# Antibody Fv variants against a bacterial cytoplasmic protein

Target, a bacterial cytoplasmic protein: MSTQKYALFAFNGDPMCFIHVLLNGIEFKEKGHEVQIIMEGSATKLVRDLNGEGSTPSHTMYRKAREMGLIAGACKACSNQMGVLEDVKEQEIPFRDEMHGHPSIPQFREEGWEVITF

Starting Fv (chains numbered sequentially, heavy as H: and light as L:, with target residues unprefixed): VH: QVQLVESGGGVVRPGRSLRLSCAASGFDISSPIKNWVRQAPGKGLEWVAYIGRTREEKYYRDSVKGRFTISRDDSKNTLYLQMNSLRTEDTAVYYCARRGRRYDSRTFTVSLNEVWGLGTTVTVSS VL: DIVMTQSPLSLSVTPGEPASISCRSSQSVLDSVGFSWLDWYLQKPGHSPQLLIYLVSFRFSGVPDRFSGSGSGTEYTLKISRVEAEDVGVYYCMQRVQFPRTFGQGTKLEIK

Folding the sequences together gives this model.
């Protein structure tokens, strides 16, 4: 099975929705694929809310995804709107702002990523 | 490229205090320094204390609770360990450690980054 | 506290030969969703510890592929497929599923 590139865009800040982004991202990575989870919309707030130690299953999965290198980008404009610019910077997550302050899905496609939005 | 430098070690008698510092240099790091680990002479590694992102979340090994206080000055990017009521069993090299992330723009990957300091020696003896 | 027990505590290996170090925890190091939080460190003589393997099996940046980690639950293994002179030092496993974080007692690797 050939390696594929998956970009998982998380728009919804509800942790119940986001946990599926984490589960799929972890599984794609464990199956040998390249994976980027891109924090978008209200999900950017989860960068702050899920940061920390020993809290909930969502915290634990977020920690694992960070350590696996899956949390690979955050919308700069959305992070500003949600007041989490410093949290994104502290976690050394690259900002994506190439499309008027937002990540460009067409650019991901041009670079060979399969895009899945959540 | 990030360097951690511990300081404040020395030789003291039991019951005295020392304050250790750990400063980051090199690249300006946004992820804070969080951990102290020690190693007694000829012994293995022993985790000592942790301070979280907000500085409100603190954990200590049982043998130092009530005697040691971890703190961090985020404006100076400096981690501290206030060590009171020192005992001979606290004799060790003390390391600070930071686990963060690194983005490689050539490969478009985010990976784990971990840095340890060189250590500062604390000797507690009569 | 989770006690981490390493075996062997010392080994002497001919260059080019494999080495294997085991780490057993007194409790599971699985989190509430079943992920293991187990790392391996190397401390070379006169140096600070350095991360080798994190989350059981992921190699830290710059670690050669002759190092591999495996395991689950309470039993974990670090393998070196062909030992080289630069691998000399003390190897530690460490759990970070809970506080206090705890290290194994260390395994000293020497060249024959």
């Amino acid at each position: 099975m050939s390696t594929q590139k998956y970009a998982l865009f998380a728009f919804n800040g509800d942790p119940m929705c986001f946990i599926h982004v984490l589960l799929n991202g972890i599984e794609f990575k464990e199956k040998g694929h390249e994976v980027q989870i891109i924090m978008e919309g209200s999900a950017t707030k989860l960068v702050r809310d899920l940061n920390g130690e020993g809290s909930t299953p969502s915290h634990t999965m977020y920690r694992k995804a960070r350590e696996m290198g899956l949390i690979a980008g955050a919308c700069k404009a959305c992070s500003n709107q949600m007041g989490v610019l410093e949290d994104v910077k502290e976690q050394e997550i690259p900002f994506r702002d190439e499309m008027h302050g937002h990540p460009s899905i067409p650019q991901f496609r041009e670079e060979g990523w399969e895009v899945i939005t959540f | 490229q990030v360097q951690l430098v511990e300081s404040g070690g020395g030789v003291v008698r039991p019951g005295r205090s020392l304050r250790l510092s750990c400063a980051a240099s090199g690249f300006d790091i946004s992820s804070p320094i969080k951990n102290w680990v020690r190693q007694a002479p000829g012994k293995g590694l022993e985790w000592v204390a942790y301070i979280g992102r907000t500085r409100e979340e603190k954990y200590y090994r049982d043998s130092v609770k009530g005697r040691f206080t971890i703190s961090r000055d985020d404006s100076k990017n400096t981690l501290y360990l206030q060590m009171n009521s020192l005992r001979t069993e606290d004799t060790a090299v003390y390391y600070c450690a930071r686990r963060g992330r690194r983005y490689d723009s050539r490969t478009f990957t985010v990976s784990l980054n971990e840095v340890w300091g060189l250590g500062t020696t604390v000797t507690v003896s009569s | 506290d989770i006690v981490m027990t390493q075996s062997p505590l010392s080994l002497s290996v001919t260059p080019g030969e494999p080495a294997s170090i085991s780490c057993r925890s007194s409790q599971s190091v699985l989190d509430s969703v079943g992920f293991s939080w187990l790392d391996w460190y190397l401390q070379k003589p006169g140096h600070s510890p350095q991360l080798l393997i994190y989350l059981v099996s992921f190699r830290f940046s710059g670690v050669p592929d002759r190092f591999s980690g495996s395991g689950s639950g309470t039993e974990y293994t670090l393998k070196i497929s062909r030992v080289e002179a630069e691998d000399v030092g003390v190897y530690y496993c460490m759990q970070r599923v809970q506080f206090p974080r705890t290290f194994g007692q260390g395994t000293k690797l020497e060249i024959k």

Everything said here about structures and binding outcomes is predicted by computation, not measured.

## 1. H:R99K

In CDR-H3, H:R99 forms a salt bridge with the target's E67. With lysine here, the candidate scores below the starting design, which remains the template. No reliable binding pose emerges, but arginine's longer reach and broad guanidinium group may be needed to engage E67.

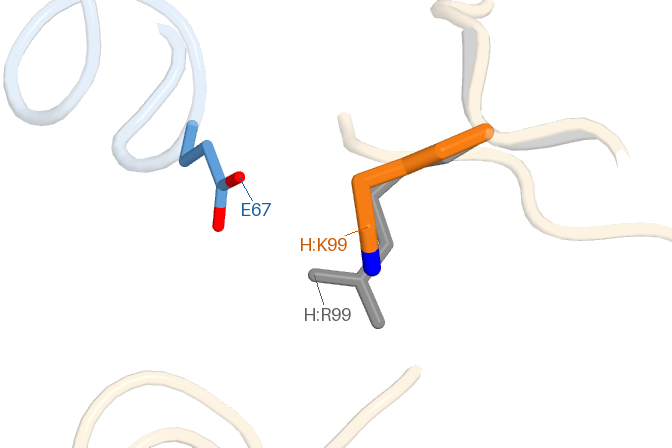
H:R99K beside E67, with the old side chain in gray, the new one in orange and the target in blue. Throughout, dashed lines are the polar contacts of just the one model drawn; the description keeps to bonds found in a majority of the models.

## 2. H:V110I + L:V33L + L:Q98T

H:V110 in CDR-H3 rests against G69, A72 and P94, L:V33 in CDR-L1 meets P57 and M61, and L:Q98 in CDR-L3 has no lasting contact. The modelled interface deteriorates. The new contacts are uncertain. Larger side chains may crowd the valine sites, though no single mutation can be blamed.

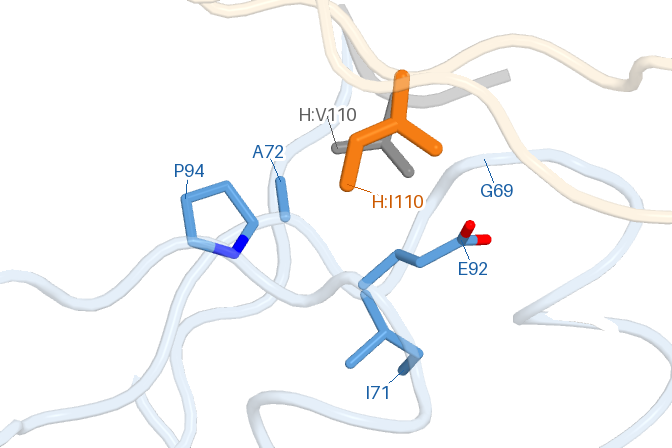
H:V110I among target residues G69, I71, A72, E92 and P94.

## 3. H:R98K

H:R98, also in CDR-H3, pairs with the carboxylate of E92. The lysine candidate scores below the template. It cannot be placed confidently on the target. Since the charge is unchanged, arginine's length or hydrogen-bonding geometry probably matters.

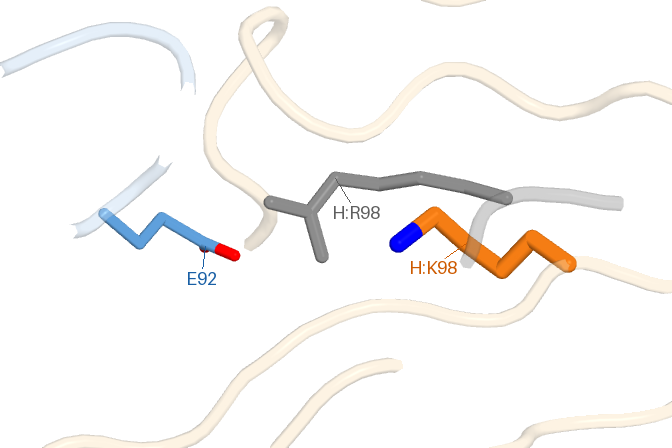
H:R98K next to the target's E92.

## 4. H:S30K + H:R98K + L:R96H

H:S30 in CDR-H1 touches K89 and E90 and hydrogen-bonds to the K89 backbone. H:R98 forms a salt bridge with E92, as L:R96 in CDR-L3 does with E67. Together the mutations score below the template, leaving no dependable pose. H:R98K is already unfavorable alone, so the effects of the other two remain unknown.

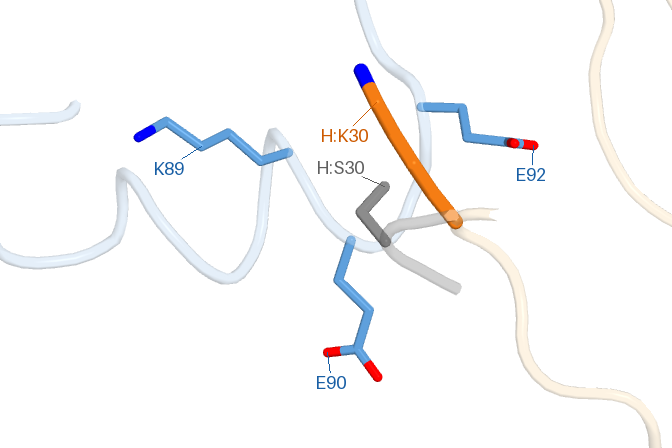
H:S30K with target residues K89, E90 and E92.

## 5. H:E57K

H:E57 in CDR-H2 lies against another glutamate, the target's E53. When its charge is reversed, the modelled interface deteriorates. Simple electrostatics would favor lysine here, and without a trustworthy pose the contacts offer no explanation.

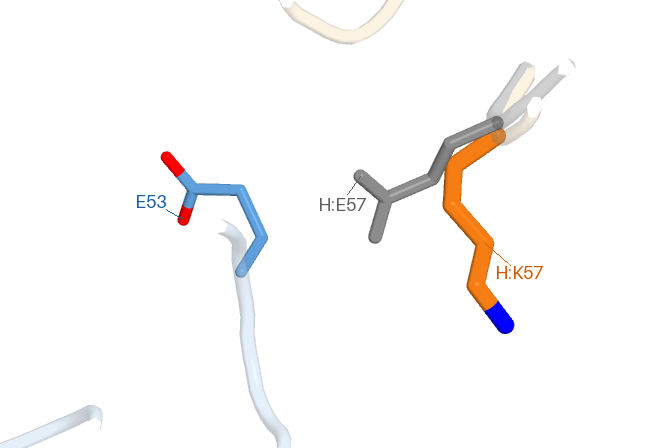
H:E57K near E53, with the candidate laid onto the template's pose.

## 6. H:S30R + H:S31D + H:E57D

H:S30 contacts K89 and E90, its neighbor H:S31 grazes E90 and E92, and H:E57 leans on E53. This candidate also scores below the template. Its placement is unresolved. H:D31 might be repelled by the nearby glutamates, or H:D57 might be too short, but these effects cannot be separated.

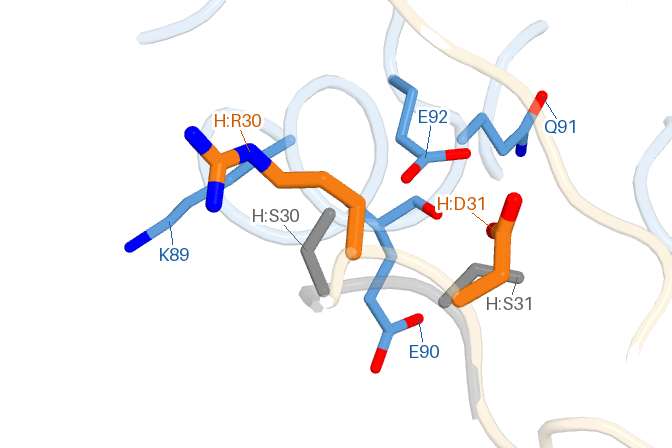
H:S30R + H:S31D near K89, E90, Q91 and E92, with the candidate superimposed on the template's pose.

## 7. H:F108R

H:F108 in CDR-H3 hydrogen-bonds to Q36 through its backbone, while its ring has no steady partner. With arginine the modelled interface improves, and this candidate becomes the template.

H:R108 keeps the backbone bond, adds a salt bridge to E111 and lies against the target's R96. The new ion pair probably outweighs both that like-charge approach and the contacts lost elsewhere, including the bridge from H:R53 to D87.

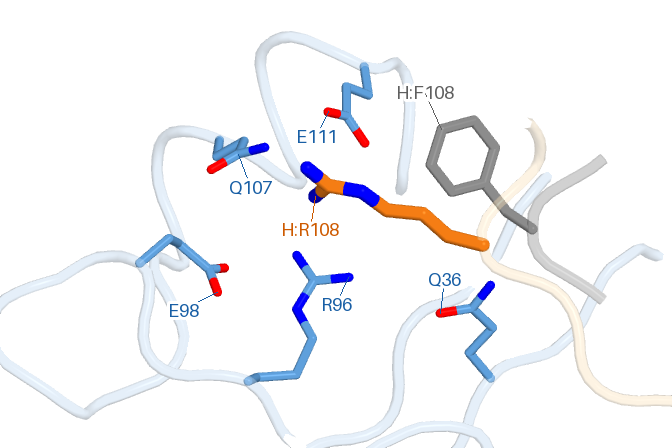
H:F108R among target residues Q36, R96, E98, Q107 and E111.

## 8. H:E57H + H:V110I + L:W37Q

H:E57 sits against E53, H:V110 against A72 and P94, and L:W37 in CDR-L1 against R63 and K64. The candidate scores far below the template, and no convincing complex is predicted. Glutamine may poorly replace an indole ring lying along long basic side chains, although either heavy-chain mutation could contribute.

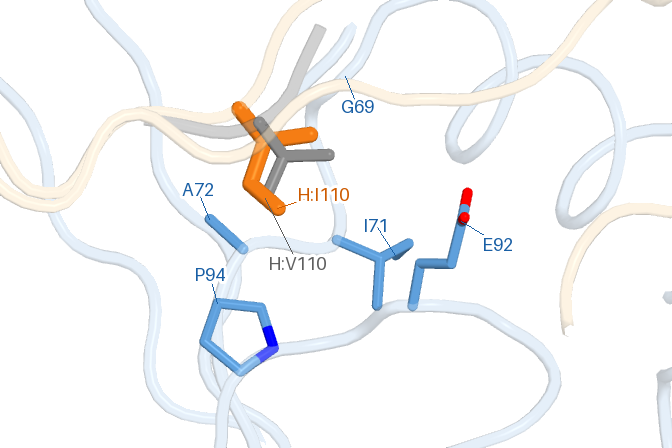
H:V110I with G69, I71, A72, E92 and P94 of the target.

## 9. H:R101Q

H:R101 in CDR-H3 touches and hydrogen-bonds with R66 and E92, but holds its positive charge close to that of R66. The modelled interface improves greatly, and H:R101Q joins H:F108R in the template.

Glutamine hydrogen-bonds to R66 and to the E92 backbone, while its own backbone still bonds to E92. The likely benefit is that a neutral amide removes the repulsion yet preserves polar contacts. Elsewhere, H:Y50 regains a contact with E53.

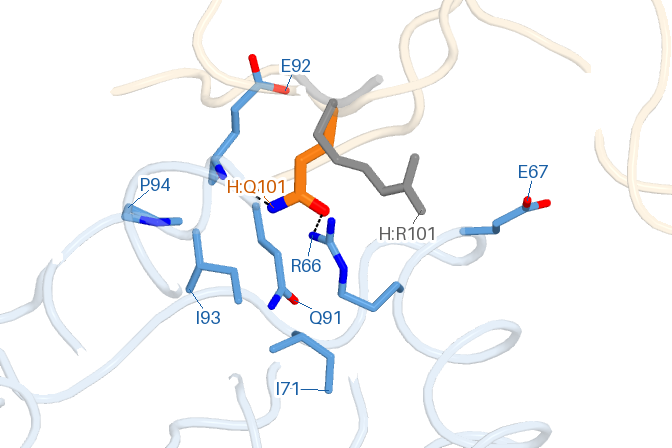
H:R101Q surrounded by target residues including R66, E67, Q91 and E92.

## 10. H:P32G

H:P32 in CDR-H1 rests on E90. The glycine candidate scores about level with the template and is not carried forward. H:G32 only brushes E90, and the hydrogen bonds of H:Q101 rearrange. The proline contact therefore seems to contribute little.

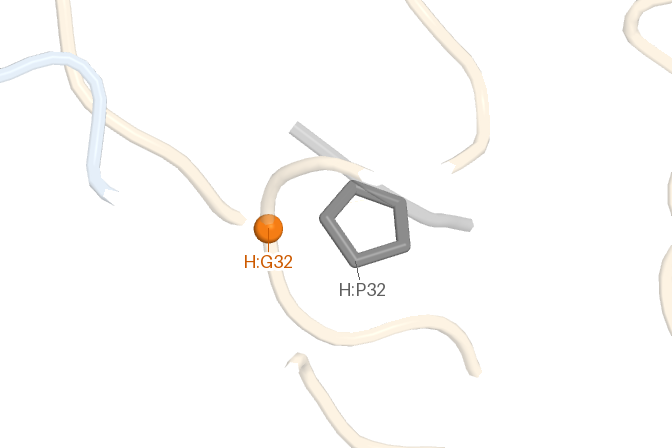
H:P32G with the old binder laid onto the new pose and no target residue near enough to draw.

## 11. L:S32I

L:S32 in CDR-L1 makes only glancing contact with S55. Isoleucine leaves the modelled interface about as good as before, so the template stays. The new side chain reaches P57, while H:R108 loses contacts it has in the template with the target's R96 and E98. Gains and losses may cancel.

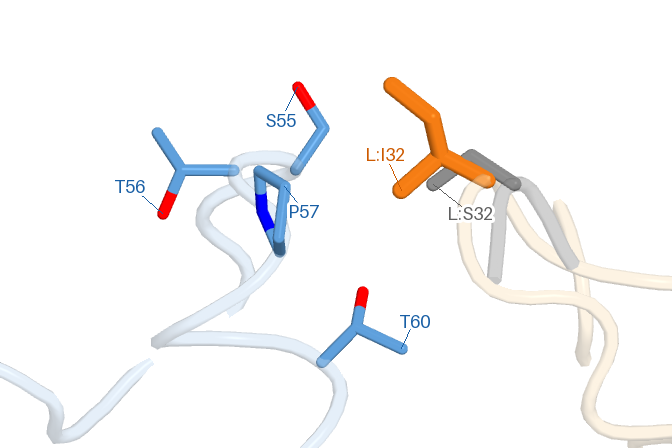
L:S32I beside target residues S55, T56, P57 and T60.

## 12. H:S31A

In the template, H:S31 hydrogen-bonds to E92. The alanine candidate scores about the same, and serine is retained. H:A31 uses its backbone to bond with E92 and with the E90 backbone, while H:R53 loses a salt bridge to E90. The hydroxyl appears dispensable, perhaps because the main chain can stand in.

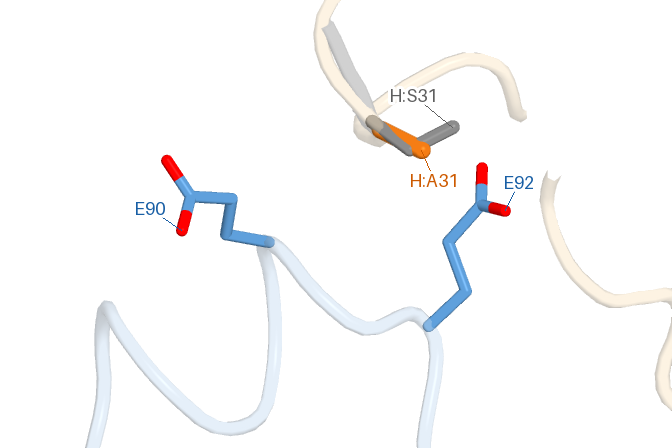
H:S31A with the target's E90 and E92.

## 13. H:R108D

H:R108 now forms salt bridges with E98 and E111, lies against the target's R96, and bonds through its backbone to Q36 and R96. With aspartate, the modelled interface deteriorates. H:D108 keeps the Q36 bond and pairs with R96, but gives up both glutamates. This mixed-charge patch seems better served by a long cation that reaches its acids.

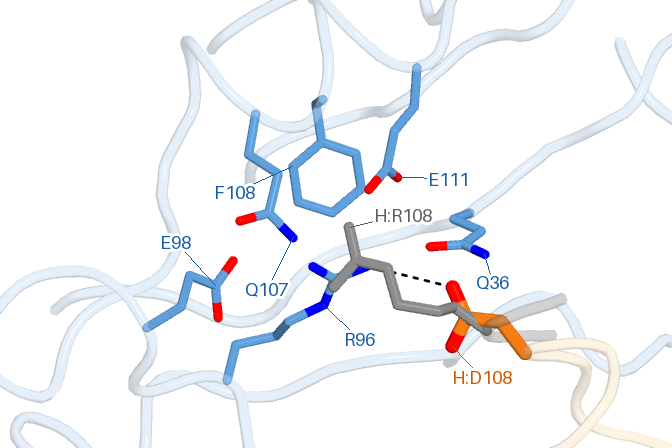
H:R108D among target residues including Q36, R96, E98 and E111.

## 14. H:E57S

H:E57 still lies against E53. Serine here scores below the template. It scarcely reaches E53, and the bridge from H:R53 to E90 disappears. Since lysine also fares poorly, the position may depend on glutamate's particular combination of length and polar end group, despite the neighboring acid.

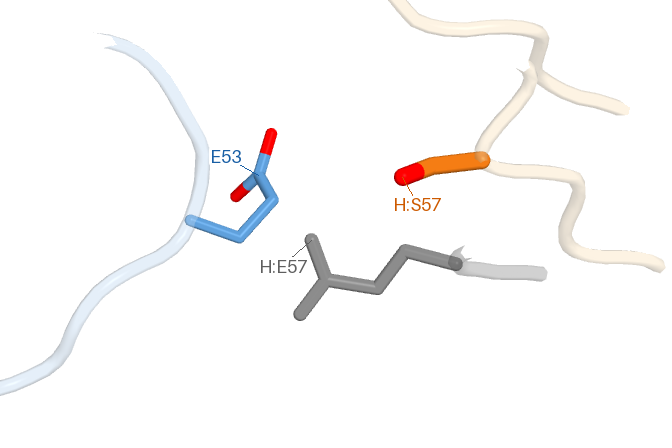
H:E57S next to the target's E53.

## 15. H:P32G + H:R53G + H:T54R

H:P32 touches E90. In CDR-H2, H:R53 lies against E90 and forms a salt bridge with it, while H:T54 has no stable contact. The modelled interface improves, and all three mutations enter the template.

The glycines only skim E90, but H:R54 forms a salt bridge with D87. Nearby, H:S31 settles against E90, H:E57 against G52 and H:Y59 against E53. Moving the arginine along by one position may let the loops seat better. H:P32G alone is neutral, which points toward the CDR-H2 pair, though neither of those mutations is tested separately.

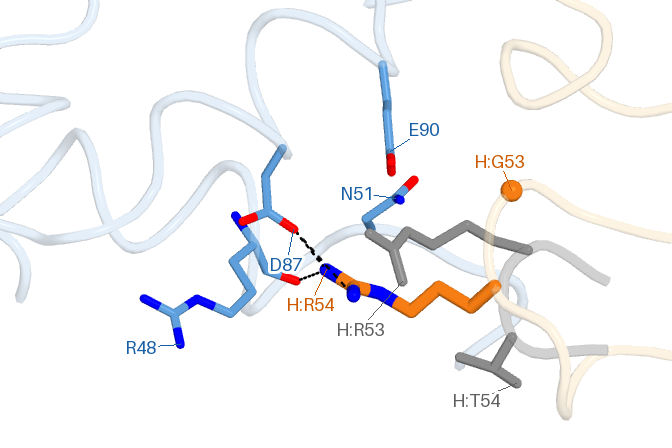
H:R53G + H:T54R with target residues R48, N51, D87 and E90.

## The final design and what the target favors

The best design carries H:P32G + H:R53G + H:T54R + H:R101Q + H:F108R. It scores far above the start, and its interface is predicted with confidence.

Final sequence: VH: QVQLVESGGGVVRPGRSLRLSCAASGFDISSGIKNWVRQAPGKGLEWVAYIGGRREEKYYRDSVKGRFTISRDDSKNTLYLQMNSLRTEDTAVYYCARRGQRYDSRTRTVSLNEVWGLGTTVTVSS VL: DIVMTQSPLSLSVTPGEPASISCRSSQSVLDSVGFSWLDWYLQKPGHSPQLLIYLVSFRFSGVPDRFSGSGSGTEYTLKISRVEAEDVGVYYCMQRVQFPRTFGQGTKLEIK

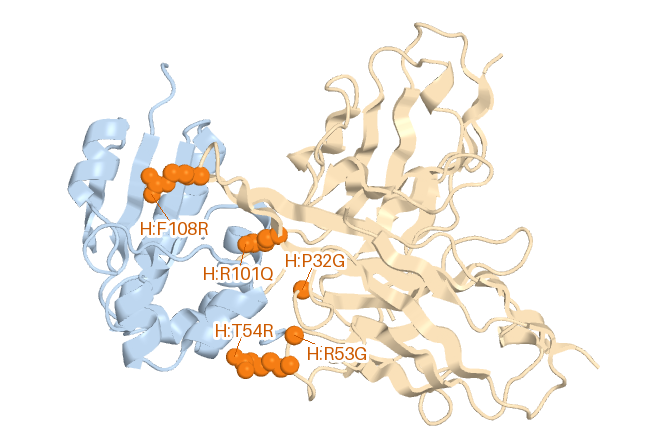
The whole final complex, with the target in pale blue, the binder in pale orange and the side chains that differ from the start as orange spheres.

The predictions favor arginines facing the target's acids: H:R54 at D87, H:R98 at E92, H:R99 and L:R96 at E67, H:R108 at E98 and E111, and L:R101 at E53. Beside the basic R66 they prefer a neutral hydrogen-bonding residue, H:Q101. They also favor keeping H:E57, which in the final model touches G52 and E53 and bonds to the E53 backbone.

Nonpolar contact comes from H:Y103 and H:V110 around P94, and from L:V33, L:F35, L:W37 and L:F58 along the helical stretch from P57 to M68. None of these is varied alone, so keeping the valines small and the aromatics intact is a cautious reading. H:S31, H:P32 and L:S32 each tolerate the single replacement tried.

The predictions disfavor lysine in place of H:R98 or H:R99, a return to arginine at H:Q101, aspartate in place of H:R108, and lysine or serine in place of H:E57. Matching charge appears to help only when the side chain also has a suitable reach and shape.